Client: The target is a DUF3969 family protein from Pseudomonas, with this sequence: MKMICVPLTLEAMRLLDINDCPDSLLETIHLTDEDYKKLLISGAVETINNTLGKIIDDYEDESINTNEDLIKALAIFKDHLTPENSSIMKKLIHLNTIAIKNHTGLFFFF

The starting binder is a nanobody: QVQLQESGGGLVQPGGSLRLSCAASGSISNVFLVGWYRQTPGNQRELVATILSDGGTYYADSLKGRFTISRENAENTVYLQMNSLKPEDTAIYYCKYLLDTGDGDYDDYWGQGTQVTVSS

Backbone model:
Amino acid sequence: MKMICVPLTLEAMRLLDINDCPDSLLETIHLTDEDYKKLLISGAVETINNTLGKIIDDYEDESINTNEDLIKALAIFKDHLTPENSSIMKKLIHLNTIAIKNHTGLFFFF
Amino acid sequence: QVQLQESGGGLVQPGGSLRLSCAASGSISNVFLVGWYRQTPGNQRELVATILSDGGTYYADSLKGRFTISRENAENTVYLQMNSLKPEDTAIYYCKYLLDTGDGDYDDYWGQGTQVTVSS
């Protein structure tokens, strides 16, 4: 099961880094196979990888956890929002803003 | 709808200072963040600084503490204080308001840009 999450505090982010974070300290979306395909087809993940130097794929865990990168990611997700993918893309945009507010990060577990 | 008026750009010598202003008018509600960006010909806009609705600030690492973003709440105005200016700071500077309109919708509003030129 693929998921994307945001630690709600810096302490939660440190706990997540050592695989010891309670679920109550995370905001999480779980992606169906359809959601994952829509995200990939949008081109947003490819653009994130190319622009931010990330390797978001189904082999490794990856994160976006600096304020500069989170703001760039937000713009990328908004640029790739369509009516067809809006249900997943708006959820991802929401997580991105939580990460910015809390000074934490977006964590991808694909 | 939101309208942004940027000002404060101009020509300055290396080592000088400028203060940019971005005054917002119109239907302003639920501001998530305000950012300053800069752009040189042939390049994408580069994030310079942000200020969140709660007052939190962020600066691009390349600025090395030379710039300060601040907000005047009573006048819906955001400032960028630029000190120790270098020729590489020459660019068009844009402000952007990002408004939270609910349900995962965020509206971007951009200013027209103000030119900053650092040259001897």
């Amino acid at each position: 099961m693929k998921m994307i999450c945001v630690p709600l505090t810096l302490e939660a982010m440190r706990l997540l880094d050592i695989n010891d974070c309670p679920d109550s300290l995370l905001e999480t979306i779980h992606l169906t196979d359809e959601d994952y395909k829509k995200l990939l087809i949008s081109g947003a993940v490819e653009t994130i990888n190319n622009t931010l130097g990330k390797i978001i794929d189904d082999y490794e865990d990856e994160s976006i956890n600096t304020n500069e990168d989170l703001i760039k990611a937000l713009a990328i997700f908004k640029d790739h929002l369509t009516p067809e993918n809006s249900s997943i893309m708006k959820k991802l945009i929401h997580l991105n803003t939580i990460a910015i507010k809390n000074h934490t990060g977006l964590f991808f577990f694909f | 709808q939101v309208q942004l008026q940027e000002s404060g750009g101009g020509l300055v010598q290396p080592g000088g200072s400028l203060r940019l202003s971005c005054a917002a008018s119109g239907s302003i509600s639920n501001v998530f963040l305000v950012g300053w960006y800069r752009q040189t010909p042939g390049n994408q806009r580069e994030l310079v600084a942000t200020i969140l609705s709660d007052g939190g600030t962020y600066y691009a690492d390349s600025l090395k503490g030379r710039f300060t973003i601040s907000r005047e709440n009573a006048e819906n105005t955001v400032y960028l204080q630029m000190n120790s200016l270098k020729p590489e700071d020459t660019a068009i500077y844009y402000c952007k308001y990002l408004l939270d309109t609910g349900d995962g919708d965020y509206d971007d509003y951009w200013g027209q840009g103000t030119q900053v030129t650092v040259s001897s």

How does it sit?

Consultant: Every structure and binding outcome here is computed, not measured. Numbering is sequential along each chain and follows no antibody scheme.

The nanobody lies against a largely helical surface. Its Leu47 and Thr50 rest on target Ile71, Tyr58 on target Asn67, and Leu52 on target Ile100. In CDR1, Phe32 covers target Thr97, Ile100 and Lys101. In CDR3, Tyr106 nestles against target Lys78, Ile93 and Thr97, and Leu98 also meets that lysine. Binder Asp105 and Asp108 form salt bridges with target Lys90 and Lys78, respectively.

Client: Is mutating binder Thr50 to Asp bad news for binding?

Consultant: Yes, predicted binding suffers badly. Thr50 rests against target Ile71, whereas the Asp design has no reliable placement. Burying a charge against that hydrophobic side chain is probably costly.

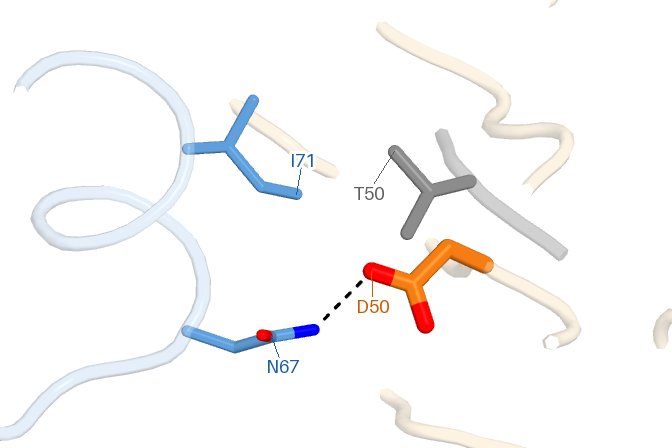
Binder Thr50 to Asp beside target Asn67 and Ile71, with the old side chain gray, the new one orange and target residues blue. Each close-up shows one of several predicted models, with close polar atoms joined by dashes; only those that persist from model to model count as bonds in the text.

Client: True or false: with Thr50 to Ile and Asp103 to Glu, the binder no longer binds as well as the starting design.

Consultant: False; it is predicted to bind about as well. Ile keeps the contact with target Ile71, and Glu, like Asp, only grazes target Lys90. Neither mutation is kept.

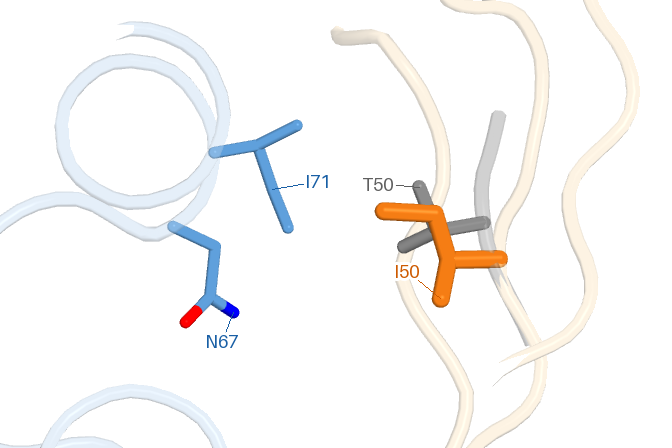
Binder Thr50 to Ile beside target Asn67 and Ile71.

Client: Suppose Leu52 to Ile is introduced into the binder. What happens?

Consultant: Little change in binding is expected. Both isomers lay a hydrophobic side chain on target Ile100, apparently interchangeably. The starting design remains the best so far.

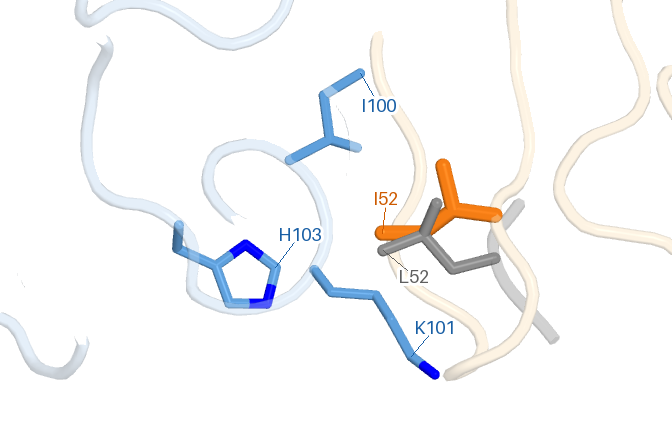
Binder Leu52 to Ile near target Ile100, Lys101 and His103.

Client: Is Tyr58 to Phe, in CDR2, bad news?

Consultant: No, good news: predicted binding rises. The ring stays on target Asn67 and now also meets target Glu68. Shedding the hydroxyl may let it settle more comfortably. Phe58 is carried forward.

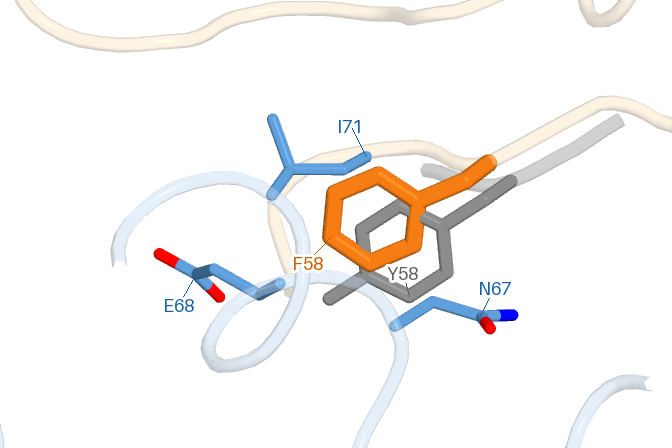
Binder Tyr58 to Phe beside target Asn67, Glu68 and Ile71.

Client: True or false: with Tyr106 to Asn, the binder falls behind the best design so far.

Consultant: True, its predicted binding is far weaker. Tyr106 packs against target Lys78, Ile93 and Thr97, with a backbone hydrogen bond to Lys78 and another hydrogen bond to Thr97. With Asn, no convincing complex emerges, probably because a small amide cannot fill the ring's space.

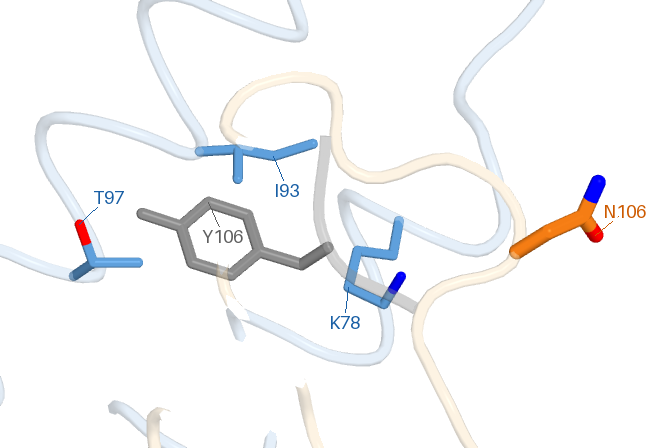
Binder Tyr106 to Asn, overlaid on the earlier pose, with target Lys78, Ile93 and Thr97.

Client: Suppose the binder takes Asp54 to Tyr. What then?

Consultant: Binding is expected to weaken greatly. Asp54 only brushes target Lys101, yet the Tyr design has no dependable pose. So slight a contact does not explain the loss, though added bulk or the missing negative charge might.

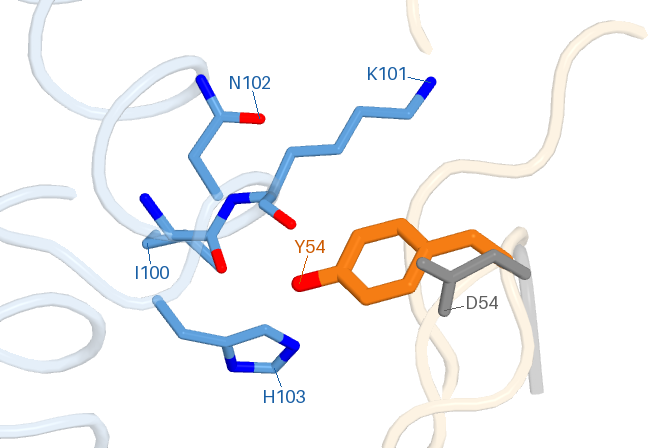
Binder Asp54 to Tyr, overlaid on the earlier pose, with target Ile100 through His103.

Client: Is Tyr106 to Phe bad news for binding?

Consultant: Yes, modelled binding suffers. Phe preserves the packing and the backbone hydrogen bond to target Lys78, but loses the hydrogen bond to target Thr97. Binder Phe32 gains contact with target Lys101, and binder Asp61 no longer sits near the like charge of target Glu68, but these do not compensate. The hydroxyl seems useful, so Tyr106 stays.

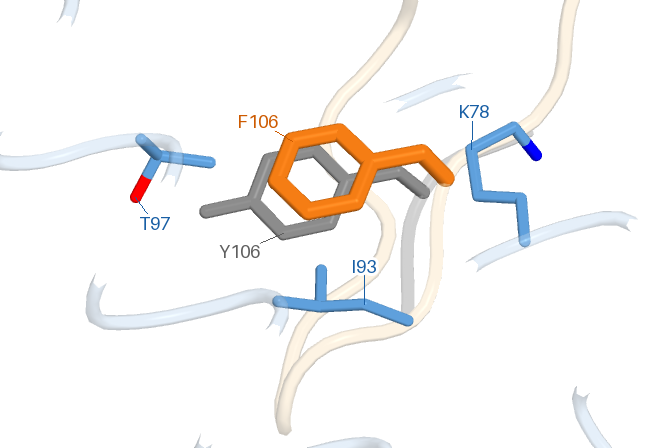
Binder Tyr106 to Phe among target Lys78, Ile93 and Thr97.

Client: True or false: with Phe32 to Trp, the binder no longer matches the best design so far.

Consultant: True, it is predicted to bind much less well. Phe32 lies on target Thr97 and Ile100, while Trp leaves the binder's placement uncertain. The double ring may be too large for this spot.

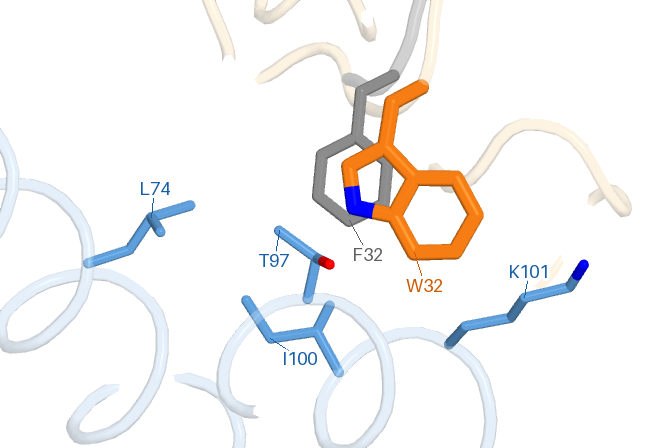
Binder Phe32 to Trp near target Leu74, Thr97, Ile100 and Lys101.

Client: Suppose Thr50 to Arg and Leu98 to Ile go in together. What happens to binding?

Consultant: It is expected to drop sharply. Beforehand, Thr50 sits on target Ile71 and Leu98 skims target Leu74 and Lys78; afterwards, there is no trustworthy pose. A charge beside Ile71 is again a plausible culprit, but the two mutations cannot be separated.

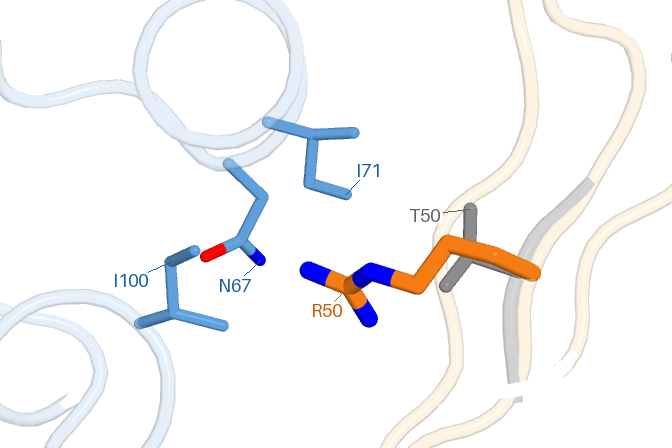
Binder Thr50 to Arg, overlaid on the earlier pose, with target Asn67, Ile71 and Ile100.

Client: Is Phe58 to Trp, paired with Leu98 to Met, bad news?

Consultant: Yes, predicted binding declines. Trp stays against target Asn67 and Glu68, and Met makes fuller contact with target Leu74 and Lys78, but binder Tyr106 loses its packing on Lys78. Met may compete for that space, although either mutation could be responsible.

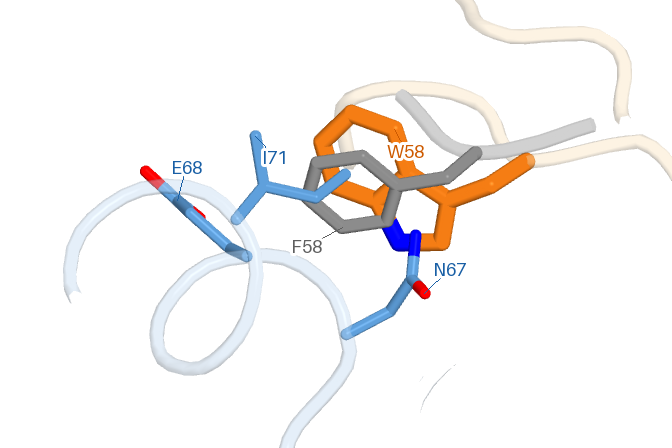
Binder Phe58 to Trp beside target Asn67, Glu68 and Ile71.

Client: True or false: Phe58 to Val leaves the binder weaker than the best design so far.

Consultant: False; computed binding is about the same. Val keeps target Asn67 and Glu68 and adds Ile71, while binder Phe32 picks up target Lys101. A ring seems unnecessary at position 58, but with no clear gain, Phe58 stays.

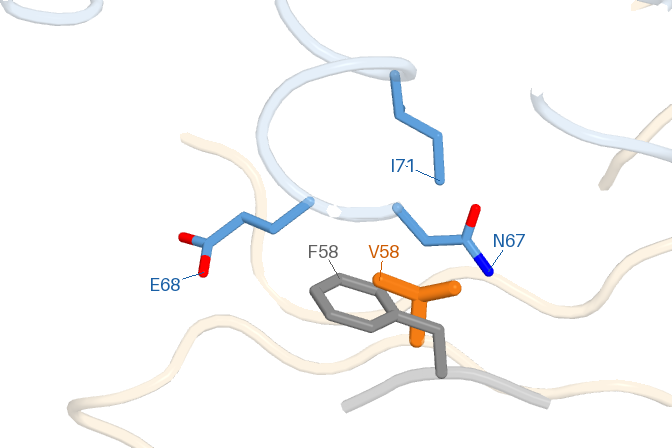
Binder Phe58 to Val beside target Asn67, Glu68 and Ile71.

Client: Suppose the mutations are Phe58 to Leu and Asp107 to Asn. What follows?

Consultant: Binding is predicted to weaken. Leu holds target Asn67 but trades Glu68 for Ile71, and binder Phe32 again gains target Lys101. Binder residue 107 hardly reaches target Lys78 in either form. Removing its charge could weaken a longer-range attraction, but the contacts do not settle the cause.

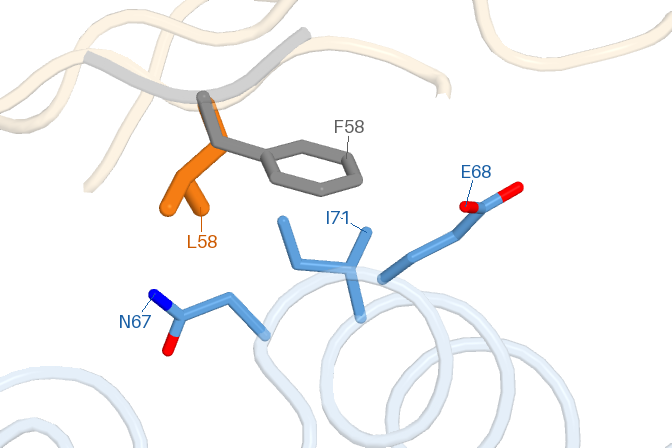
Binder Phe58 to Leu beside target Asn67, Glu68 and Ile71.

Client: Is Phe32 to Arg bad news for the binder?

Consultant: Yes, predicted binding suffers severely. The ring's packing on target Thr97 and Ile100 gives way to an uncertain pose. A long, positive side chain probably suits neither that partly hydrophobic patch nor nearby target Lys101.

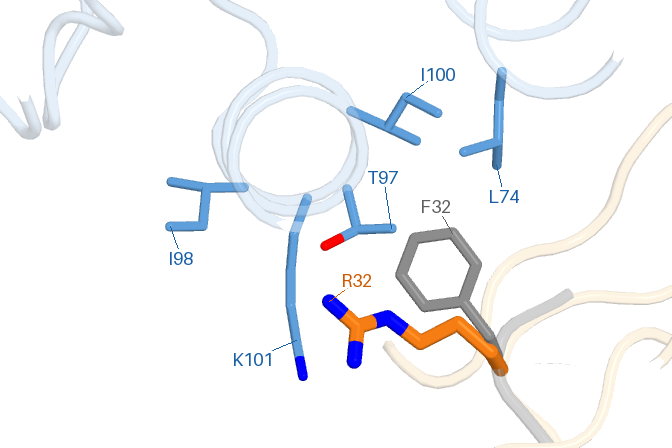
Binder Phe32 to Arg, overlaid on the earlier pose, with target Thr97, Ile100 and Lys101.

Client: True or false: with Phe32 to Val, the binder binds less well than the best design so far.

Consultant: False; it is now predicted to bind better. Val keeps target Thr97 and exchanges Ile100 for Lys101. Binder Leu33 gains contact with target Ile71, and binder Asp54 hydrogen-bonds to target His103. Binder Tyr106 loses its packing on target Lys78 and switches a hydrogen bond from target Thr97 to His94. The smaller side chain may let the whole interface reseat. Val32 is kept alongside Phe58.

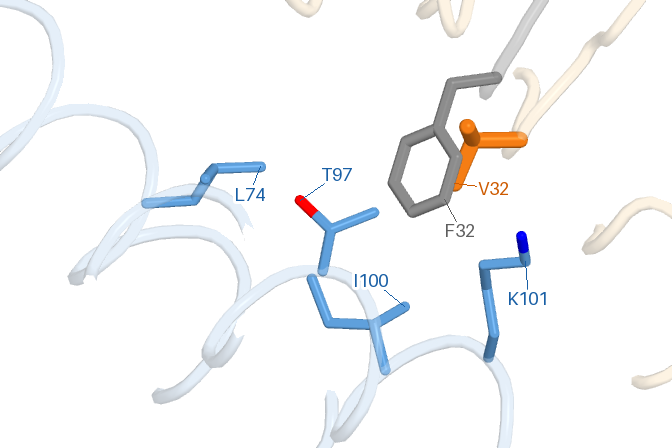
Binder Phe32 to Val near target Leu74, Thr97, Ile100 and Lys101.

Client: Suppose Asp105 to Gln is introduced. What happens?

Consultant: Binding is expected to weaken. The salt bridge to target Lys90 becomes a glancing contact, and binder Leu47 loses touch with target Glu68. The charge pairing appears helpful in this design, so Asp105 stays.

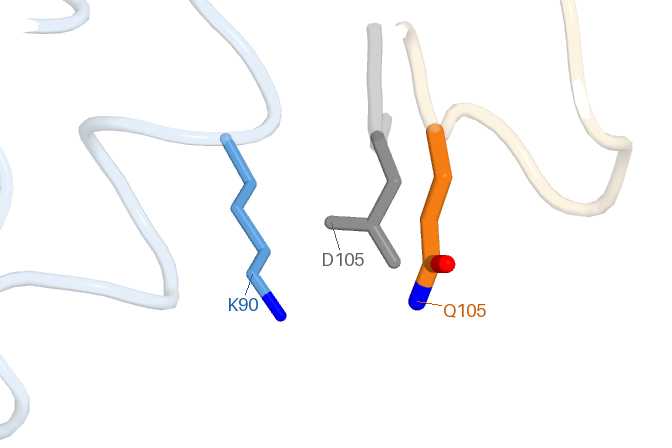
Binder Asp105 to Gln beside target Lys90.

Client: Are Val32 to Leu and Val34 to Met, together, bad news?

Consultant: Yes, modelled binding falls a long way. Leu meets target Thr97 and Lys101 just as Val does, and binder residue 34 has no consistent target contact either way. Binder Tyr106 regains its hydrogen bond to target Thr97, while binder Leu47 comes off target Ile71. These shifts hardly explain so large a loss; extra bulk at either position may distort the fit.

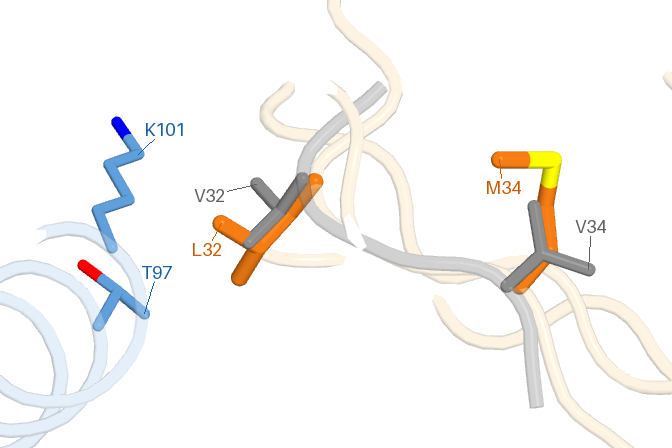
Binder Val32 to Leu and Val34 to Met, with target Thr97 and Lys101.

Client: True or false: with Gly56 to Ser and Gly104 to Tyr, the binder falls short of the best design so far.

Consultant: False; predicted binding improves. Gly56 only brushes target His103, whereas Ser hydrogen-bonds to it. Gly104 skims target Lys90 and Ile93, whereas Tyr lies against Lys90, Lys91 and His94, where the lysines' hydrocarbon stems can support a ring. Either mutation may supply the gain, and both are kept.

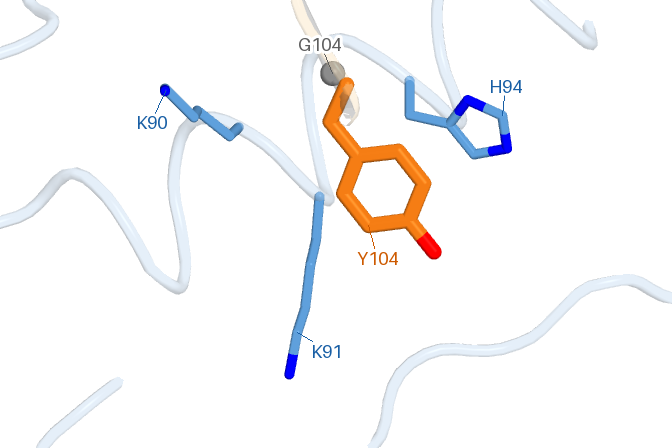
Binder Gly104 to Tyr beside target Lys90, Lys91 and His94.

Client: Suppose the binder takes Phe58 to Asn and Tyr106 to Arg. How does it fare?

Consultant: Far worse, by prediction. Phe58 by now rests on target Asn67 and His103, and Tyr106 on target Ile93, His94 and Thr97. Without those rings, no credible pose is found. Arg near target Lys78 may add repulsion, but neither mutation is tested alone.

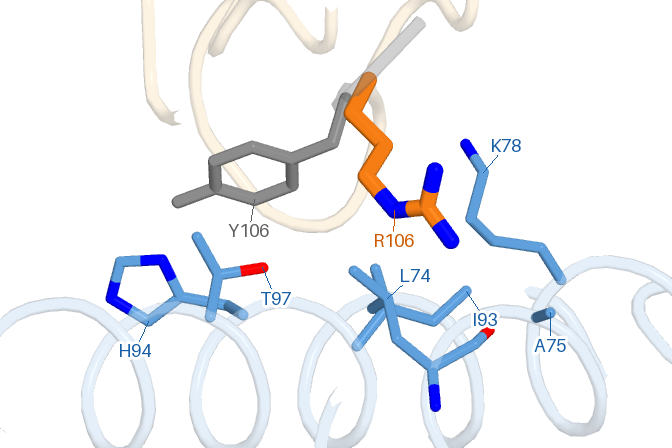
Binder Tyr106 to Arg, overlaid on the earlier pose, with target Lys78, Ile93, His94 and Thr97.

Client: Is Tyr104 to Trp, with Asp105 to Asn, bad news?

Consultant: No, it's neutral news for predicted binding. Trp keeps the packing on target Lys90, Lys91 and His94 and adds a hydrogen bond to His94. Asn gives up the salt bridge to target Lys90, while binder Asp103 gains a backbone hydrogen bond to that lysine. Gains and losses may cancel, and neither mutation is adopted.

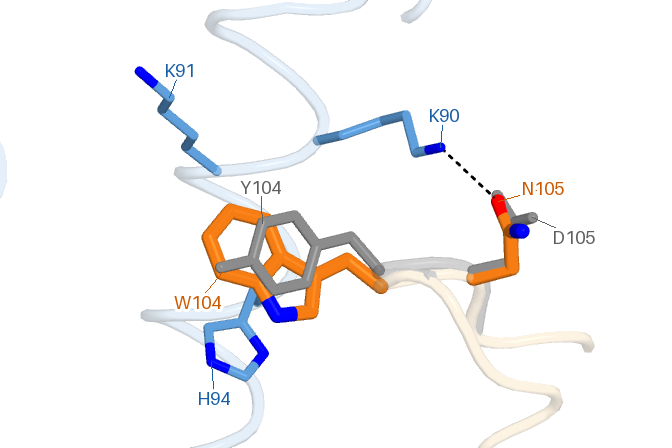
Binder Tyr104 to Trp and Asp105 to Asn beside target Lys90, Lys91 and His94.

Client: Which design is best overall?

Consultant: The one combining Phe32 to Val, Gly56 to Ser, Tyr58 to Phe and Gly104 to Tyr. It is predicted to bind far better than the start, with a confidently modelled interface. Its sequence is: QVQLQESGGGLVQPGGSLRLSCAASGSISNVVLVGWYRQTPGNQRELVATILSDGSTFYADSLKGRFTISRENAENTVYLQMNSLKPEDTAIYYCKYLLDTGDYDYDDYWGQGTQVTVSS

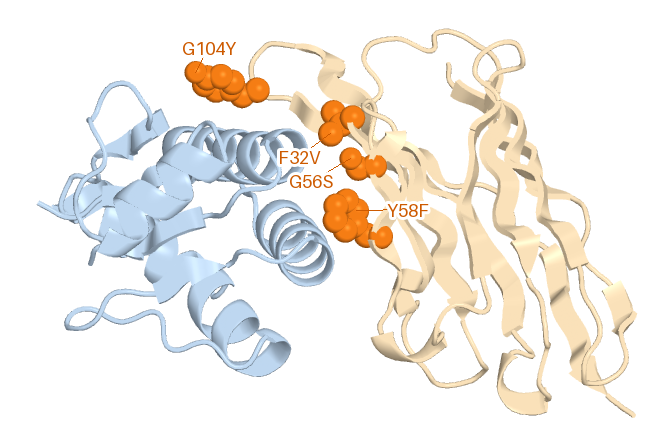
The whole final complex, with the target pale blue, the binder pale orange and side chains that differ from the start as orange spheres.

Client: So what does this target want from a binder?

Consultant: The predictions favor Tyr at binder position 106, with its ring against target Ile93, His94 and Thr97 and its hydroxyl available for hydrogen bonding. Nearby, binder Asp105 and Asp108 pair with target Lys90 and Lys78, though Asp108 is never varied. Binder Tyr104, on target Lys90, Lys91 and His94, and binder Ser56, bonded to target His103, are favored as a pair.

Elsewhere on the binder, they favor compact Val at 32, Phe or Val at 58 against target Asn67, uncharged Thr or Ile at 50 against target Ile71, Leu or Ile at 52 against target Ile100, and Asp at 54 beside target His103.

They argue against a charge at binder position 50, Trp or Arg at 32, Tyr at 54, replacing Tyr106, and neutralizing Asp105 without a compensating contact. Extra contacts alone do not ensure better predicted binding: on this surface, a smaller side chain can do more than a larger one.